# Designing a minibinder against a putative Arcobacter aldolase

The target is a putative 4-hydroxy-4-methyl-2-oxoglutarate aldolase from Arcobacter: MDYKKFSEISPCDYAGTLKRENFMDAGIKELWSNIPRISGPAFTVNMVAGENLALHRAIYEAPVGSIIVAQSNTMDYAVIGGNVATIAYNRGIVGFVIDGVVRDIAEIREKRIPMFGRGILAMPGTKKQAVPVNTPIIAGGINVNPGDIIVADEEGIAVIPKEKAEEIYQECKEKVKKESALSFEEWASRHKKNIDSFYE

The starting binder has 86 residues: GYSENQLHLIEFFENMEKENGLLPVNFSKLTPEEFDEFFRLWLKAVFEPEKFEEAYQEAKEKLPQLDPEAILQTFEFFQELVFNSS

This is the structural model for those sequences.
Amino acid sequence: MDYKKFSEISPCDYAGTLKRENFMDAGIKELWSNIPRISGPAFTVNMVAGENLALHRAIYEAPVGSIIVAQSNTMDYAVIGGNVATIAYNRGIVGFVIDGVVRDIAEIREKRIPMFGRGILAMPGTKKQAVPVNTPIIAGGINVNPGDIIVADEEGIAVIPKEKAEEIYQECKEKVKKESALSFEEWASRHKKNIDSFYE
Amino acid sequence: GYSENQLHLIEFFENMEKENGLLPVNFSKLTPEEFDEFFRLWLKAVFEPEKFEEAYQEAKEKLPQLDPEAILQTFEFFQELVFNSS
């Protein structure tokens, strides 16, 4: 499957077909400005709170073209920094969605490594316990399963169920095509009629 | 032949070998299945320190075509890299 095609459609346009539970909460956002939209299959990590070992393992196990999605389970310790992000990106990992905090944002931004998360904190986690990677997680308040399609940009994080990904892509593509055929004036006229109908 | 993911991992390992002066593992001596076995053991050695010796001995046993010193160097180097990183 060509996972890059999913970034042809914005998270806002996927919202016309997907449900609220397919979008991470507003606390998950781009951590540096103007990250181009990315898309790819999720490689998921449910971390031991305060540790970074599982994410550091994930950067080697994740297939080329993956987006690593991490449930860090804390806001007190960064789970990824510049060196680990660089290794992953150079190996073909498309980007990161971190339900938690990251460090070394200046380096990550300078290298233009796509990084989404809740914030930035200098204190790194530790390494104690090996846990399985690529298991179902909760990130941004929603379920994320291994292989679900992530579409991320400044508008937010959409999570497309892998079982329906092609169907959703085609449906959204048709809706965007149909809507782009309207002039703004035509759209505005229809909008006014619709709004007025609620206030009859 | 090798999958796209296997090729990318091999390239990564070889670049790290060259950049850091490690003895080459010589992945061309491995079938795709033998590379998967190497990678499984590498993950164990690197990310589960208490199992390092077990993984190294198993790699020597299962992959006798490889230089044991090259295996050891790559296991040690990456374990140190991982545990010295933030």

All structures and effects described here are computed, and none has been measured.

The site centres on the target helix carrying Leu53, His56, Arg57, Tyr60 and Glu61, which faces binder helix 2. Binder helix 1 reaches target Pro63, Val64 and Arg91, while helix 4 and the tail reach target Arg103, Pro124 and Lys127. Each mutant is compared with the parent sequence, meaning the best design so far.

## Helix 2 and the flanking contacts

In this binder, F47Y is predicted to reduce binding sharply. Binder Phe47 nestles among target Leu53, His56, Arg57 and Tyr60, and the mutant has no reliable pose. The added hydroxyl may lack room or a hydrogen-bond partner.

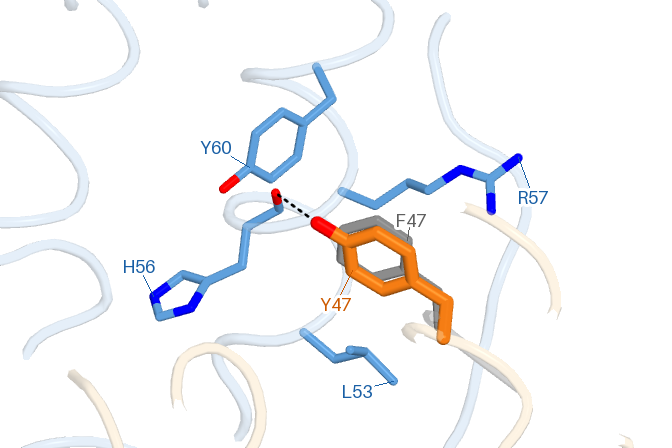
F47Y beside target Leu53, His56, Arg57 and Tyr60, with the old side chain gray, the new one orange and target residues blue. Here and below, any dashes link polar atoms that lie close in one sampled model; the text follows the consensus of the predictions, so the two can differ.

The binder bearing W42M, F47E and V82Q is predicted to engage the target far less tightly than the parent does. Binder Trp42 normally lies against target Tyr60, and binder Val82 against target Lys127. Losing two aromatic rings could explain the uncertain docking, though no mutation is isolated.

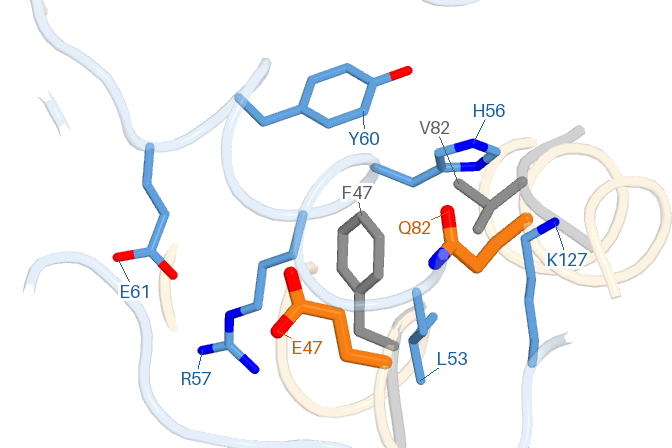
F47E and V82Q overlaid on the parent pose, near target Leu53, His56, Arg57, Tyr60 and Lys127.

Introducing E4K, N5R, L81S and F83L greatly lowers predicted affinity. In the parent, binder Asn5 hydrogen-bonds to the backbone of target Val64, and binder Phe83 rests on target Leu53 and Lys127. Binder Glu4 and Leu81 only graze the target. With no dependable mutant pose, the cause remains open.

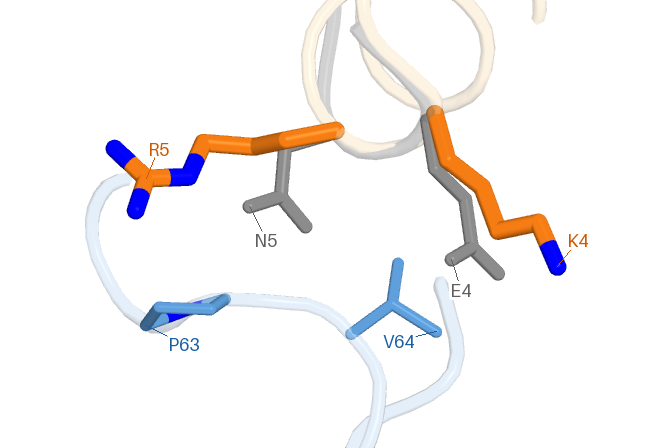
N5R and E4K overlaid on the parent pose, near target Pro63 and Val64.

Were the binder to take on L43E, F78A, F83H and S86E, the expected result would be a large loss of binding. Binder Leu43 lies across target Arg57 and Glu61, and binder Ser86 hydrogen-bonds to target Arg103. Three hydrophobic side chains shrink or turn polar together, which may be why the complex cannot be modelled with confidence.

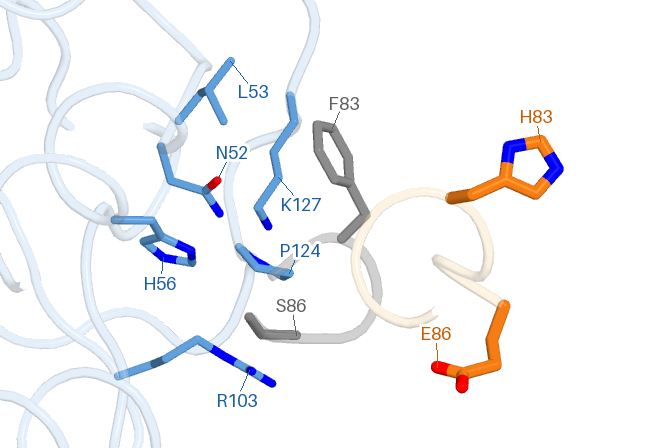
S86E and F83H overlaid on the parent pose, near target Leu53, Arg103, Pro124 and Lys127.

In this binder, N5F, W42G, V82P and F83M together weaken predicted binding severely and leave its placement unclear. Phenylalanine lacks asparagine's hydrogen-bonding amide, and glycine offers target Tyr60 no side chain. Glycine and proline could also destabilize helices 2 and 4.

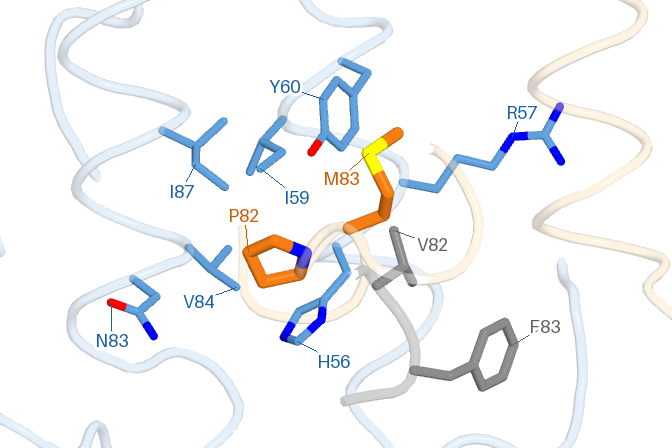
V82P and F83M overlaid on the parent pose, near target His56, Tyr60, Val84 and Ile87.

The binder bearing E14D, L23K, W42F and S86D is expected to bind far less tightly than the parent, and it docks unreliably. Binder positions 14 and 23 have no stable target contact. The smaller ring at 42 may cover target Tyr60 less well, but its effect cannot be separated from the others.

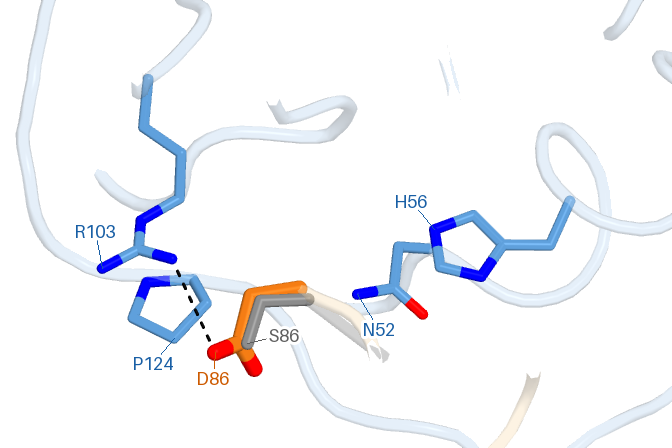
S86D near target Asn52, His56, Arg103 and Pro124.

Introducing W42L, L43E and F83E lowers predicted affinity steeply. No trustworthy pose emerges. Carboxylates replace hydrophobic groups that lay against target Glu61 and Leu53, and shielding those charges from water is probably costly.

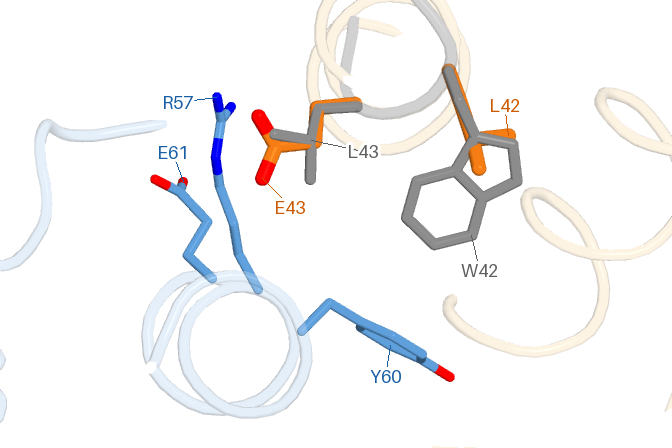
L43E and W42L overlaid on the parent pose, near target Arg57, Tyr60 and Glu61.

With F47M alone, the predicted result is a large loss of binding and an unresolved pose. Methionine is hydrophobic, but flexible and ringless. Together with the tyrosine result, this suggests that the patch around target His56 and Arg57 selects for phenylalanine's particular shape.

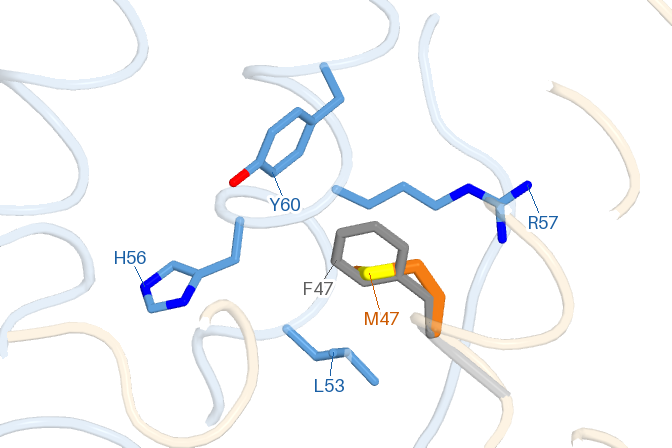
F47M overlaid on the parent pose, near target Leu53, His56, Arg57 and Tyr60.

In this binder, E48N, V82I and S85N reduce computed binding heavily. Asparagine cannot keep the salt bridge from binder Glu48 to target Arg57. Binder positions 82 and 85 both make backbone hydrogen bonds to target Lys127 in the parent, and larger side chains might disturb them. The mutant's pose is too uncertain to tell.

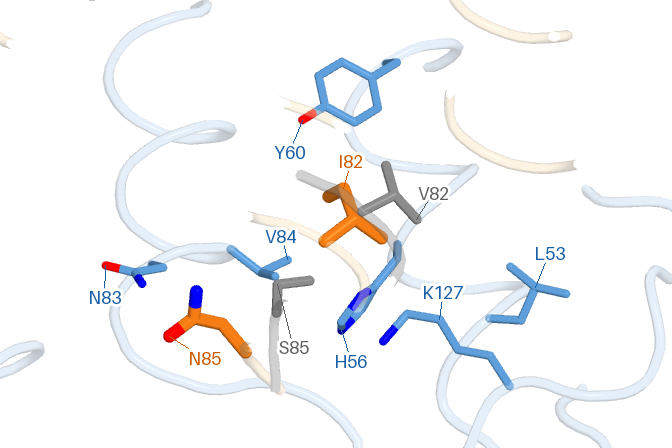
V82I and S85N near target His56, Tyr60, Val84 and Lys127.

The binder bearing F39N is predicted to engage the target less tightly than the parent, a clear but more moderate drop. Binder Phe39 adjoins target Tyr60, and a small amide probably cannot replace its ring, although the new geometry is uncertain.

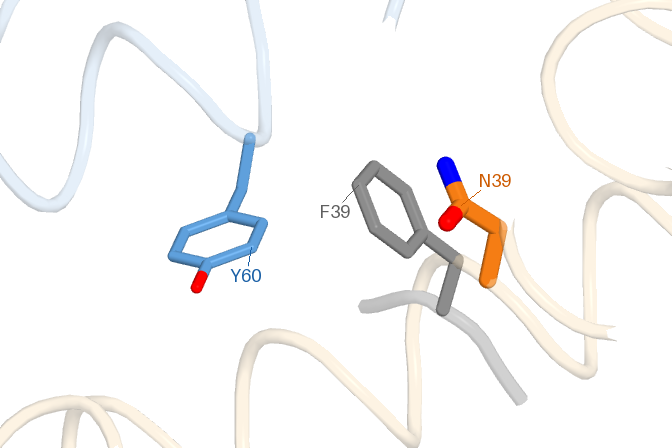
F39N beside target Tyr60.

## The binder's tail and target Arg103

Introducing L23K, S85T and S86D raises predicted affinity, and this mutant becomes the parent. Binder Asp86 forms a salt bridge with target Arg103 where serine made a hydrogen bond, and stays against target Pro124. Binder Thr85 trades a hydrogen bond to target His56 for close packing and keeps its backbone bond to target Lys127. Binder Lys23 makes no lasting contact.

The charge pair is a plausible source of the gain, but is not isolated. L23K and S86D also appeared in the earlier mutant with E14D and W42F, so that loss probably reflects one of those two or the absence of S85T.

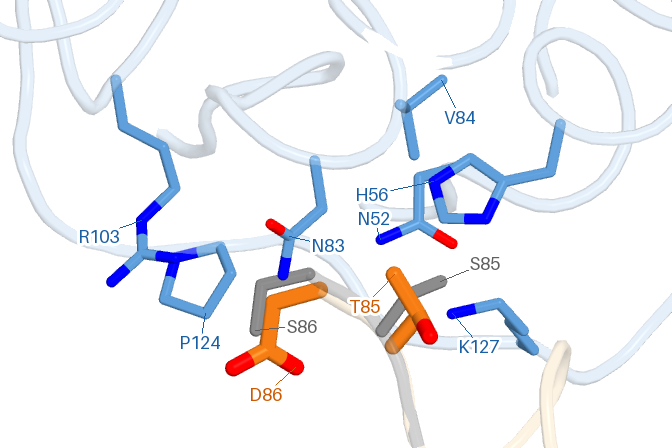
S86D and S85T near target His56, Arg103, Pro124 and Lys127.

## Around target Tyr60 and Arg91

Were the binder to take on F12L, D36E, R40E and T74F, the predicted result would be an improvement in binding. All four carry forward. Binder Leu12 touches target Tyr60 and Ile87, as phenylalanine did, and the other three positions have no persistent target contact before or after. The contacts do not explain this gain.

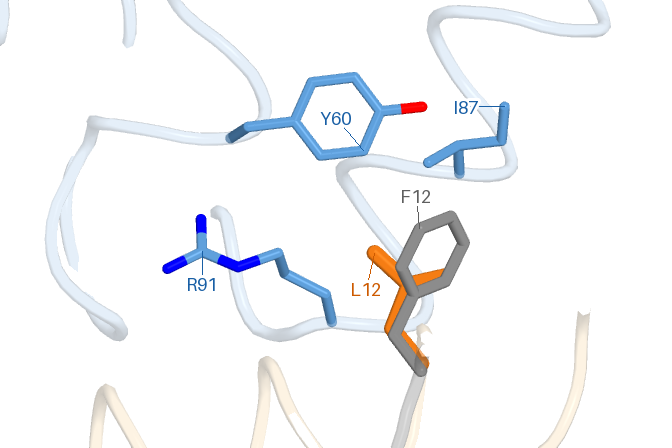
F12L near target Tyr60, Ile87 and Arg91.

In this binder, F78L is predicted to reduce binding drastically and leaves no convincing pose. Binder Phe78 only brushes target Tyr60, too little to account for the loss. Its ring may instead support the binder's own fold.

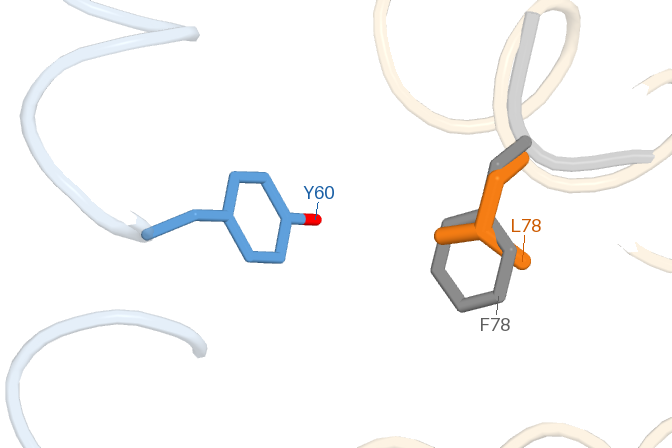
F78L overlaid on the parent pose, beside target Tyr60.

The binder bearing H8N is predicted to engage the target more tightly than the parent, and replaces it. Binder His8 touches target Val64 and hydrogen-bonds to the backbone of target Arg91. Asparagine keeps both interactions, settles against that arginine and also hydrogen-bonds to its side chain. The compact amide seems to suit this edge well enough to offset lost contacts between binder Leu9 and target Arg91, and between binder Leu12 and target Ile87.

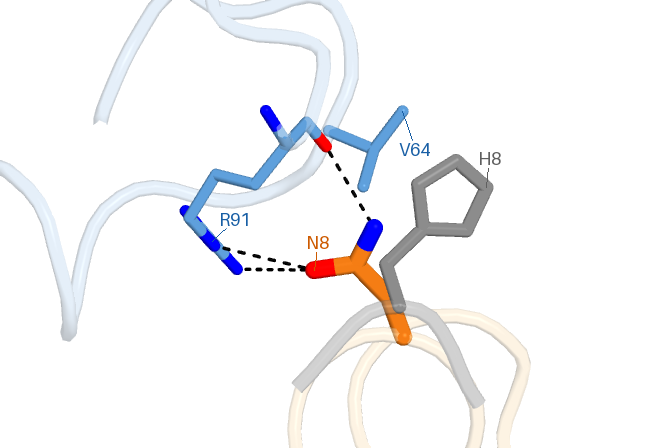
H8N beside target Val64 and Arg91.

Introducing L9F, F39G, F78L and V82F greatly lowers expected affinity, with no clear binding mode. F78L is already damaging alone, and glycine removes the ring of binder Phe39, which now touches target Tyr60 and Glu61. The effect of the two new phenylalanines is unknown.

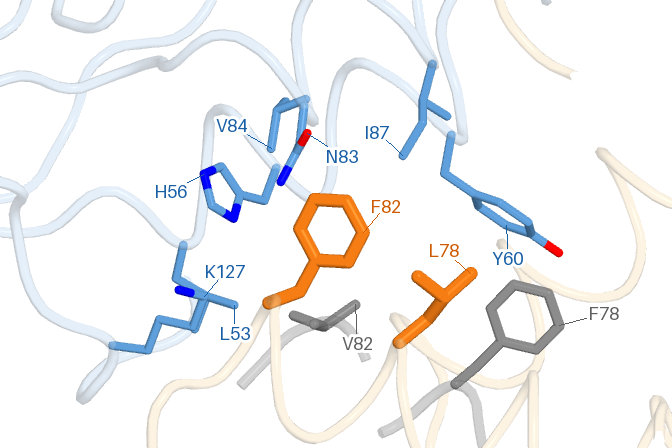
V82F and F78L near target His56, Tyr60, Ile87 and Lys127.

## Target Arg57, Glu61 and the nearby contacts

With L43K, the predicted result is a loss of binding. Leucine lies against both target Arg57 and Glu61. Lysine gains a salt bridge to the glutamate but brings positive charge close to the arginine. The salt bridge from binder Glu48 to target Arg57 disappears, as does the contact between binder Phe39 and target Glu61, so the new pair appears to cost more than it brings.

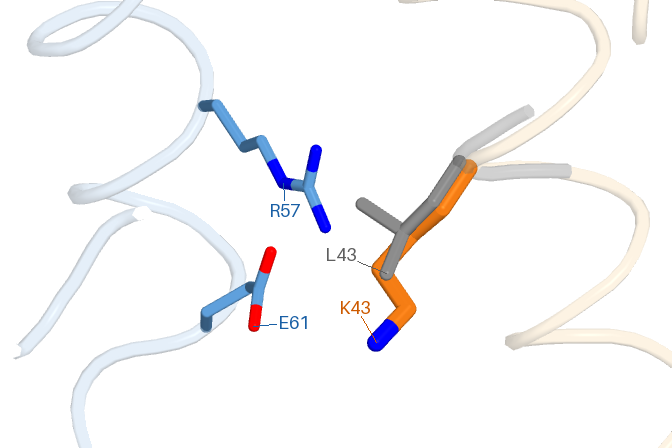
L43K beside target Arg57 and Glu61.

In this binder, F47D, V82D and D86E are computed to reduce binding severely, and the pose becomes unreliable. Replacing the sensitive binder Phe47 with a short acid is a likely contributor. Whether the longer acid at binder position 86 suits target Arg103 cannot be judged.

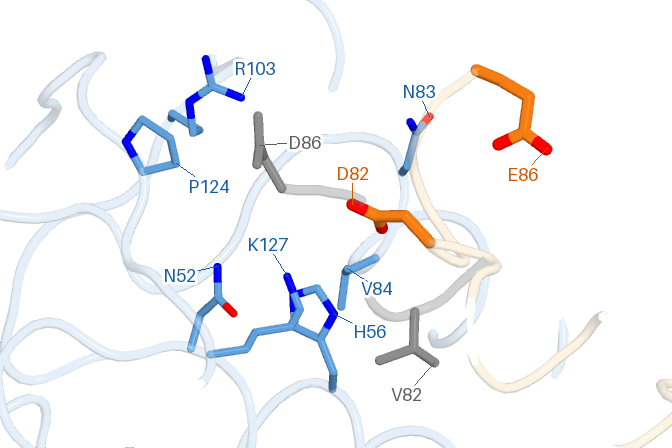
D86E and V82D overlaid on the parent pose, near target His56, Arg103, Pro124 and Lys127.

The binder bearing L43E alone is predicted to bind far less tightly than the parent and has no credible docked structure. Glutamate could pair with target Arg57 but would face target Glu61. Either charge at this position seems to meet a like-charged neighbour, which leucine avoids.

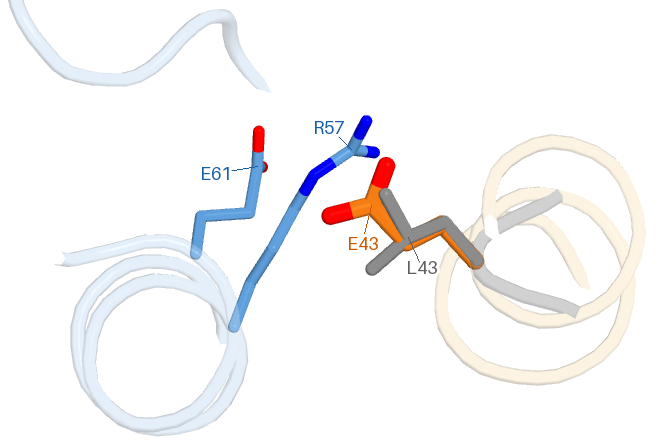
L43E overlaid on the parent pose, beside target Arg57 and Glu61.

## What the target favors

The best design carries H8N, F12L, L23K, D36E, R40E, T74F, S85T and S86D. It has a confidently modelled interface and is predicted to bind far better than the starting binder.

Its sequence is: GYSENQLNLIELFENMEKENGLKPVNFSKLTPEEFEEFFELWLKAVFEPEKFEEAYQEAKEKLPQLDPEAILQFFEFFQELVFNTD

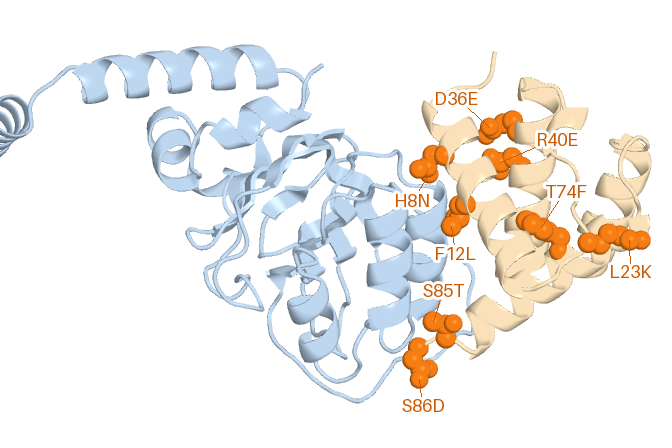
The whole final complex, with the target pale blue, the binder pale orange and side chains that differ from the start as orange spheres.

The predictions favor a hydrophobic centre over target Leu53, His56, Arg57 and Tyr60. Single mutations support phenylalanine at binder positions 39, 47 and 78, and uncharged leucine at 43. Binder Trp42, Val82 and Phe83 also look worth keeping, though they change only in combinations, while leucine serves at 12.

At the edges, the predictions favor compact polar groups. Binder Asn8 pairs with target Arg91, the best-isolated gain, and binder Asn5 with the backbone of target Val64. Binder Glu48 and Asp86 form salt bridges with target Arg57 and Arg103, and the backbone at binder Val82 and Thr85 holds target Lys127.

The predictions argue against either charge at binder position 43, even modest substitutions at 47, and trimming the ring at 78 merely because it scarcely meets the target.